The starting design is a 72-residue minibinder that lays its first strand along a strand of its target, an ASCH domain-containing protein from a Clostridiales bacterium. All structures and binding changes described here come from prediction, not from the lab.

Target sequence: MVHEMKLNDRAMDNISIGVKKFELRLFDEKRAKIKLNDYIIFKSLSESSRTLKVKVLGLLHYNSFEDLFNDVDYNLCGPADSLNAKLERLHNIYPINEELKYGILAIRIEPI

Starting design: MELSEAERALQEHIGTRNPGRSFAYIELQGDTPEELVSSLLEIFGKALSPEEARKIVKSQSSPYIRIRRKKR

Here is the predicted structure of the unmutated complex.
């Protein structure tokens, strides 16, 4: 199955060069449809014709981003200056009340 | 659904070294044993040595690993 999602250019670059191994989302109804060996097509937020196709190699279901980062190095989810900087950015994107409601999904992706 | 031998071994290692970790479940797929080892270490490298990860992957008959957190 193929899923479509938007992603900023920096994150797409970091996936392409192998430094970003995980994409992070809330575990909402759309994300619940993603299965191992599915594909994701990321579309650039700034340039809609720019795409990146990846294969889903892992699905990590956590109650919170903090719990995820107790296991996974936060830099593998996109480089950041510190753990607190990473969490602050994620909470600006995903309100804490929604994080608690849905939980989070870390998707292990590999460019193809 | 039945737990694989590799899944049980991994849960034991996680529980022994990192009690209180809070995930609902994890699913991993690799095309080769080496890819599965790499993915295991990306997630559990604080709890597993490379040697331990290789033993876990070698002990399974499946190209994927699924781990569910035990309920209290």
């Amino acid at each position: 199955m193929v899923h479509e999602m938007k992603l900023n250019d920096r994150a797409m670059d970091n996936i392409s060069i192998g430094v970003k191994k995980f994409e992070l989302r809330l575990f909402d109804e759309k994300r619940a449809k993603i299965k191992l060996n599915d594909y994701i097509i990321f579309k650039s937020l700034s340039e809609s014709s720019r795409t990146l196709k990846v294969k889903v190699l892992g699905l990590l279901h956590y109650n919170s981003f903090e719990d995820l980062f107790n296991d996974v190095d936060y830099n593998l989810c996109g480089p950041a200056d510190s753990l607190n900087a990473k969490l602050e950015r994620l909470h600006n994107i995903y309100p804490i009340n929604e994080e608690l409601k849905y939980g989070i999904l870390a998707i292990r992706i590999e460019p193809i | 659904m039945e737990l694989s031998e590799a899944e049980r071994a991994l849960q034991e290692h996680i529980g022994t070294r990192n009690p209180g970790r809070s995930f609902a479940y994890i699913e991993l797929q690799g095309d080769t044993p080496e890819e599965l080892v790499s993915s295991l270490l990306e997630i559990f490298g604080k709890a597993l040595s490379p040697e331990e990860a290789r033993k876990i992957v070698k002990s399974q008959s499946s190209p994927y690993i699924r781990i569910r957190r035990k309920k209290r």

Binder residues A24, Y25, E27 and Q29 form backbone hydrogen bonds with the target's H61, L59 and L57. The binder's F23 and I26 rest on target Y62, with I26 also reaching L60. From the binder's second helix, I43 meets target F22, L60 and V72. Salt bridges join binder R21, D31 and E42 to target D71, K55 and R108, respectively. Each candidate is made from the best design so far, the incumbent, and compared with it.

## Candidate 1

A to V at position 24, with I to E at position 26, is predicted to be neutral for binding. The pose shifts: V24 trades the target's H61 for L60, and binder F23 takes up backbone pairing with H61. E26 leaves target Y62 but keeps L60 and forms a salt bridge with R108, which may offset the lost contacts. The starting design remains the incumbent.

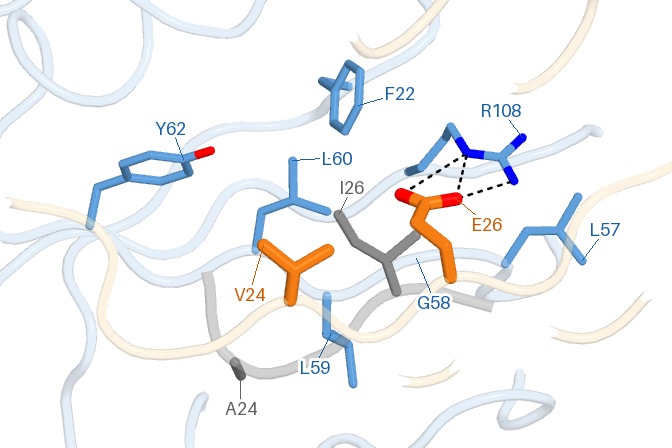
I26E and A24V near target L60, Y62 and R108, with the old binder laid onto the new pose, old side chains in gray, new ones in orange and target residues in blue. Here and below, any dashes link polar atoms that lie close in one sampled model; only those that persist from model to model count as bonds in the text.

## Candidate 2

With I to W at both positions 26 and 43, predicted affinity falls behind the incumbent's. No reliable pose emerges. Both isoleucines lie against the target's L60, so two indole rings may overcrowd that patch. Neither is kept.

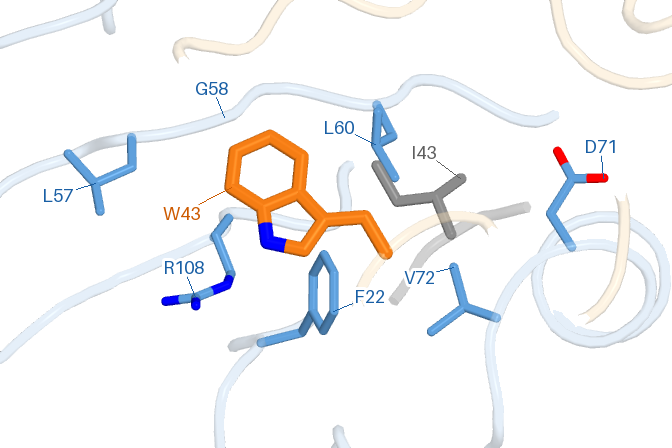
I43W with target F22, L60 and V72.

## Candidate 3

With Y to K at position 25, modelled recognition of the target is better, and this becomes the incumbent. Lysine preserves the backbone hydrogen bond to target H61 but gives up tyrosine's packing against it, while binder S22 loses its hold on target D67. The ring appears dispensable, though these contacts do not explain the gain.

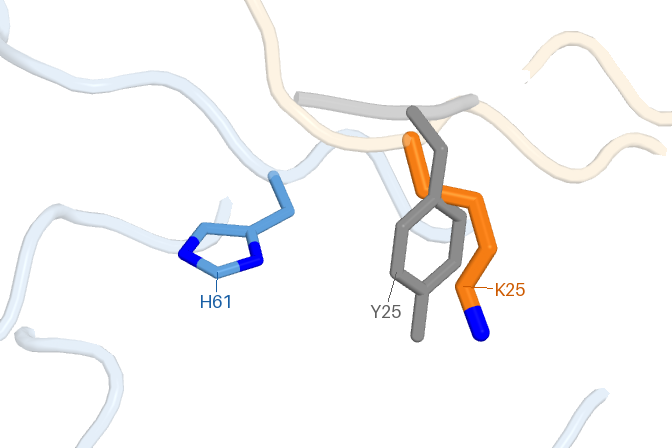
Y25K beside target H61.

## Candidate 4

According to the model, F to H at position 23 with K to I at position 25 greatly decreases binding. The binder cannot be placed with confidence. Histidine offers the target's Y62 a smaller, more polar partner, and isoleucine removes the lysine just gained. Either could be responsible, and both are dropped.

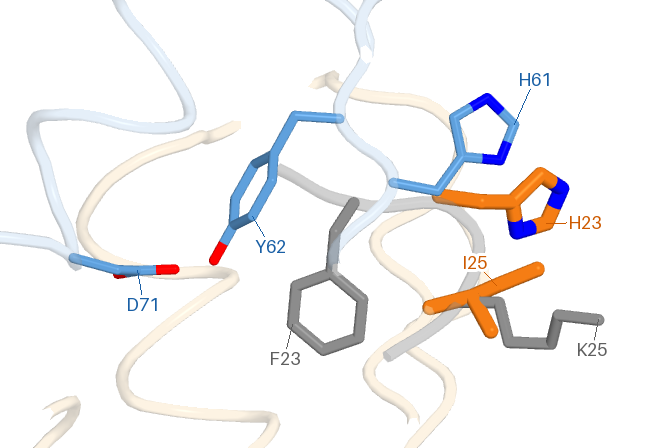
K25I and F23H with target H61, Y62 and D71.

## Candidate 5

The variant with S to Q at position 22 and I to M at position 43 loses much of its predicted affinity and is discarded. Its pose is uncertain. S22 only grazes the target, whereas I43 sits on target L60 and V72, where flexible methionine may fit less well than branched isoleucine.

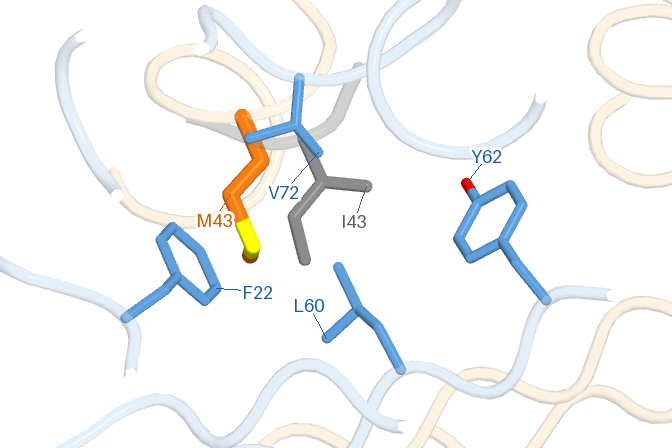
I43M with target F22, L60, Y62 and V72.

## Candidate 6

Q to A at position 29, with S to A at position 39, is a predicted winner and becomes the incumbent. A29 sheds packing on target N37 and L57 but retains L36 and the backbone bond to L57. A39 settles against target R108, which serine only brushed.

Binder E42 adds a salt bridge to target K21 and binder F44 meets target D71, while binder K46 loses a hydrogen bond to target N70. Small nonpolar side chains may let the surfaces seat more closely, but neither mutation can be credited alone.

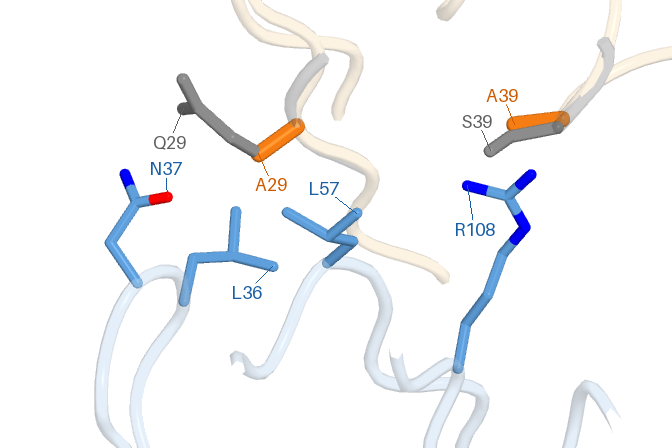
Q29A and S39A with target L36, N37, L57 and R108.

## Candidate 7

With K to R at position 25 and L to I at position 28, predicted affinity comes out even, so the incumbent stands. R25 keeps both the positive charge and the backbone bond to target H61. Position 28 only skims the target before and after, consistent with the unchanged outcome.

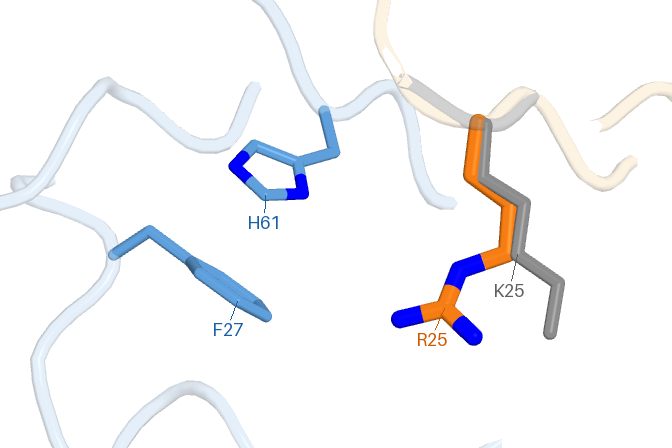
K25R with target F27 and H61.

## Candidate 8

With I to L at position 26 and E to V at position 27, modelled recognition is far poorer. The binder adopts a different pose, in which L26 retains target L60 but loses Y62, and V27 leaves target L36 for L59 and H61. The altered side-chain shapes may seat the strand less well. Neither is retained.

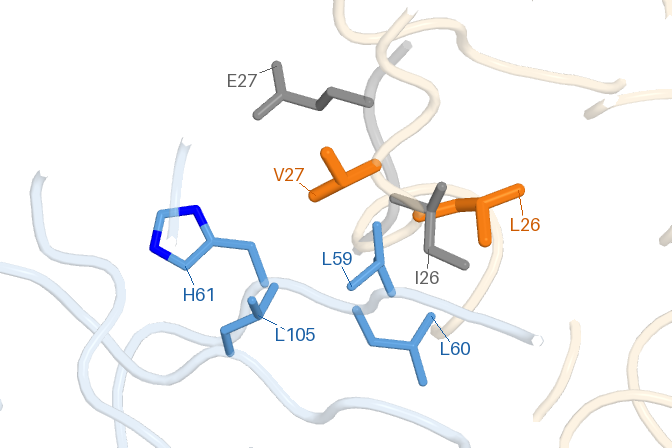
E27V and I26L near target L59, L60 and H61, with the old binder laid onto the new pose.

## Candidate 9

In the model, F to W at both positions 23 and 44 sharply decreases binding, and the pair is dropped. W44 adds a hydrogen bond to target D71, but W23 finds no stable contact where phenylalanine lay on target Y62. The pose shifts and binder A24 loses its backbone bond to target H61, suggesting that the added bulk disturbs the strand pairing.

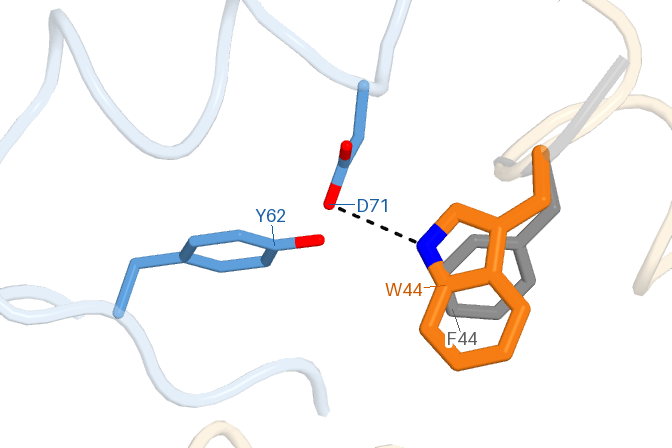
F44W with target Y62 and D71.

## Candidate 10

The variant with F to Y at position 23 and I to Y at position 43 loses a large part of its predicted affinity and is set aside. The model finds no dependable pose. Both mutations bring hydroxyl groups to largely nonpolar contacts, and Y43 may also be too large for the site at target L60 and V72.

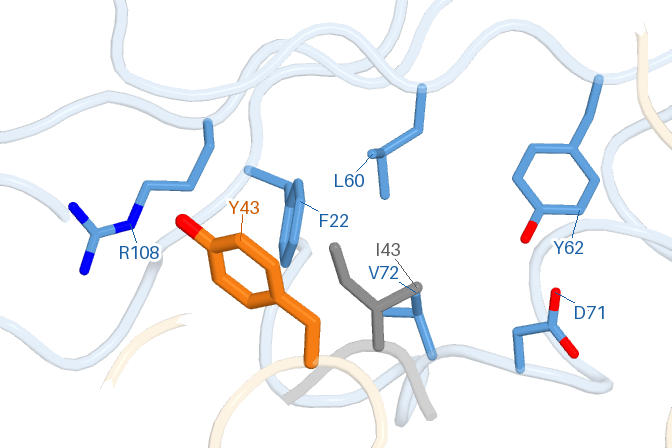
I43Y with target F22, L60, Y62 and V72.

## Candidate 11

S to T at position 4, with A to L at position 24, is a winner for predicted binding and becomes the incumbent. Position 4 has no lasting target contact in either form. L24 keeps the backbone bond and packing at target H61 and extends to Y62 and N63. This wider coverage is the likelier cause, though it is not tested alone. Binder K46 also regains its bond to target N70, while binder S22 and F44 lose contacts.

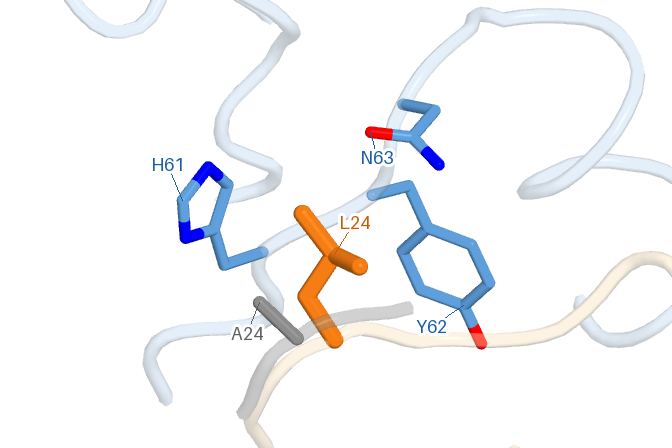
A24L with target H61, Y62 and N63.

## Candidate 12

With A to R at position 9 and S to K at position 22, computed affinity comes out behind, and neither is kept. Position 9 stays clear of the target. K22 lies against target D67 without forming a salt bridge, and binder L24 loses target Y62, possibly the more valuable contact.

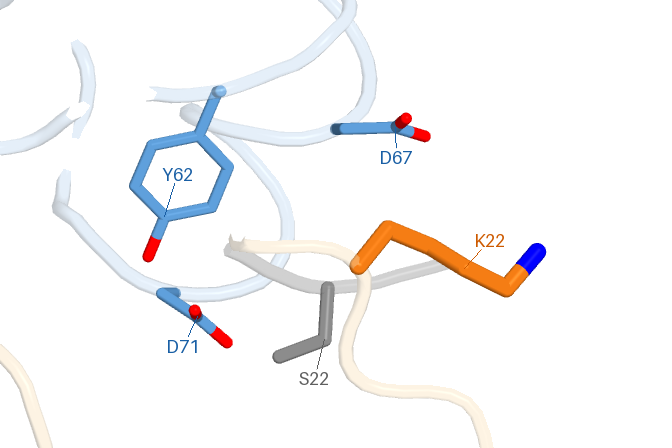
S22K with target Y62, D67 and D71.

## Candidate 13

With L to K at position 24 and S to E at position 38, predicted recognition is poorer, so the incumbent stands. E38 forms a salt bridge with target K21, where serine only grazed R108. K24 holds target H61 and N63 but loses Y62, suggesting that leucine's hydrophobic contact is worth more than the new charge pair.

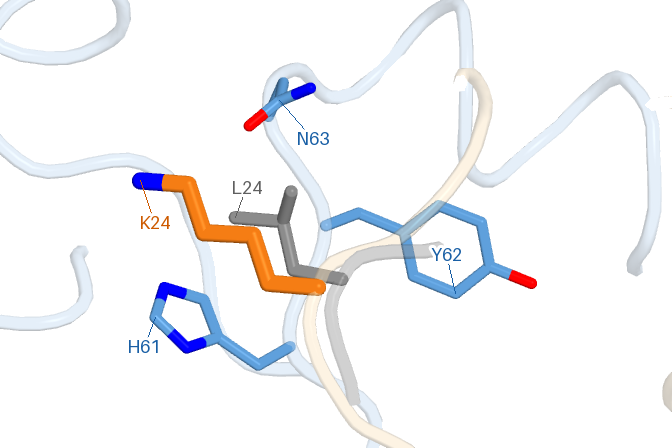
L24K with target H61, Y62 and N63.

## Candidate 14

According to the model, Q to F at position 60 leaves binding essentially unaffected. Neither side chain on this binder loop engages the target consistently. Binder E42 and F44 pick up packing on target F22 and D71, respectively, without evident benefit, and the mutation is not carried forward.

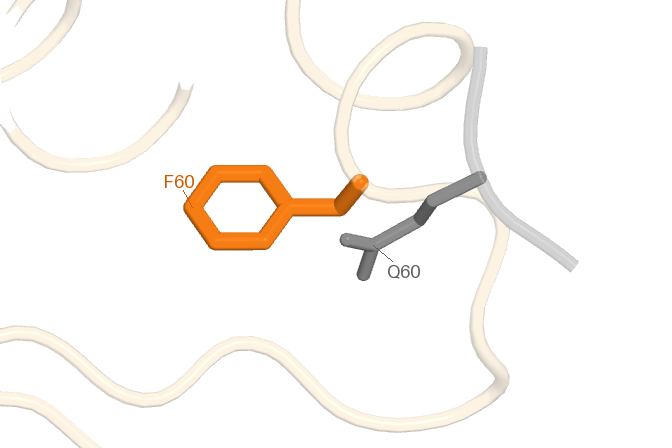
Q60F, with no target residue close enough to be drawn.

## Candidate 15

The variant with R to H at position 21 and F to L at position 23 suffers a large predicted loss of affinity and is discarded. The incumbent's R21 forms salt bridges with target E66 and D67. Histidine, mostly uncharged, replaces these with packing on Y62 and D67 and a hydrogen bond to D71. L23 still meets target Y62, but binder I26 no longer does. Lost charge pairing and lost aromatic packing may both contribute.

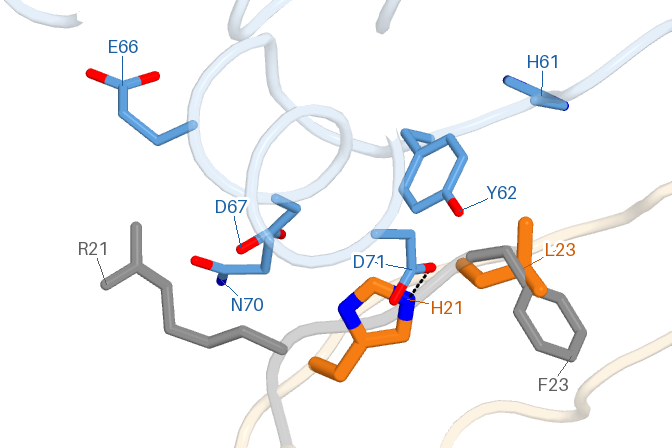
R21H and F23L with target Y62, E66, D67 and D71.

## Candidate 16

K to S at position 46 is a predicted loser for binding, and lysine stays. K46 donates a hydrogen bond to the backbone of target N70, which serine seems too short to reach. An added salt bridge between binder R21 and target D71 does not make up the difference.

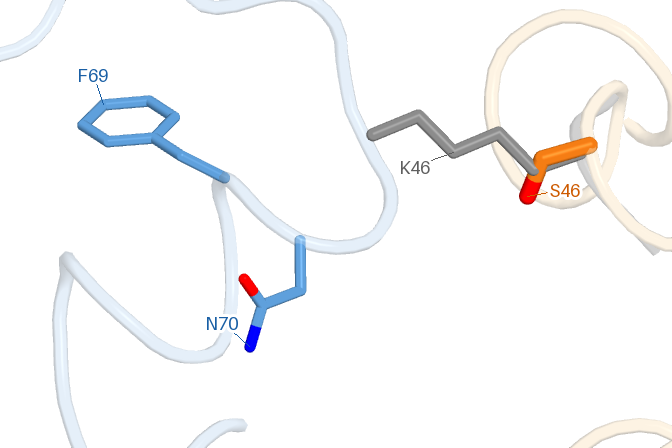
K46S with target F69 and N70.

## Candidate 17

With E to A at position 27 and I to V at position 43, predicted affinity comes out far behind, and both are dropped. A27 keeps target L36 and L59, and V43 keeps target L60 and V72. However, binder A39 loses target R108 and binder E42 loses its salt bridge to target K21. The smaller side chains may alter how the helix sits, but the contacts only partly explain so large a fall.

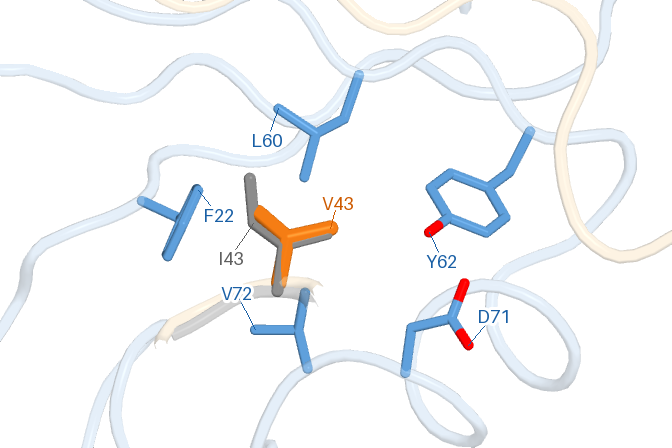
I43V with target F22, L60, Y62 and V72.

## The best design

Candidate 11 is the best overall, with a confidently modelled interface and far better predicted binding than the start. It carries S to T at position 4, A to L at 24, Y to K at 25, Q to A at 29 and S to A at 39.

Final sequence: MELTEAERALQEHIGTRNPGRSFLKIELAGDTPEELVSALLEIFGKALSPEEARKIVKSQSSPYIRIRRKKR

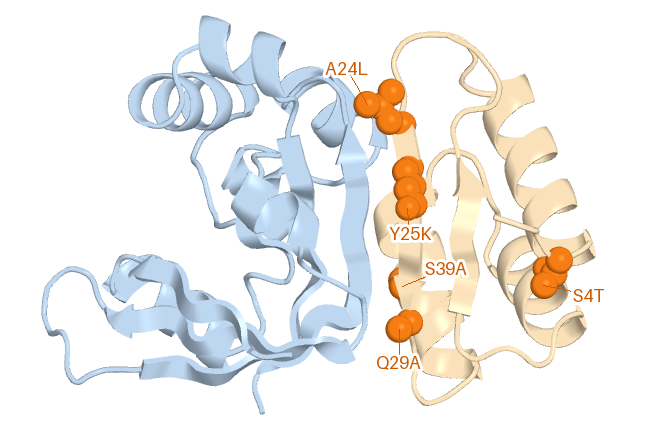
The whole final complex, with the target in pale blue, the binder in pale orange and side chains that differ from the start as orange spheres.

## What the target wants

The predictions favor a binder strand, positions 24 to 29, that pairs with the target backbone at H61, L59 and L57. Around target L60, Y62 and V72, they favor the binder's hydrophobic F23, L24, I26 and I43. Position 25 does well with lysine and appears to accept arginine, while alanines at 29 and 39 work together against target L36 and R108.

At the edges, the favored side chains are long and charged: binder R21 for target E66 and D67, E42 for target K21 and R108, and K46 for the backbone of target N70. Binder Y64 adds packing on target L36 and a hydrogen bond to N37.

The predictions argue against shortening K46 or replacing F23, E27 or I43. Every candidate altering those last three falls behind, although each carries a second mutation that may share the blame. Position 26 is less clear-cut, since glutamate is tolerated alongside V24 in a shifted pose. Extra bulk in the hydrophobic patch is best avoided, as are charges that come at the cost of packing on target Y62.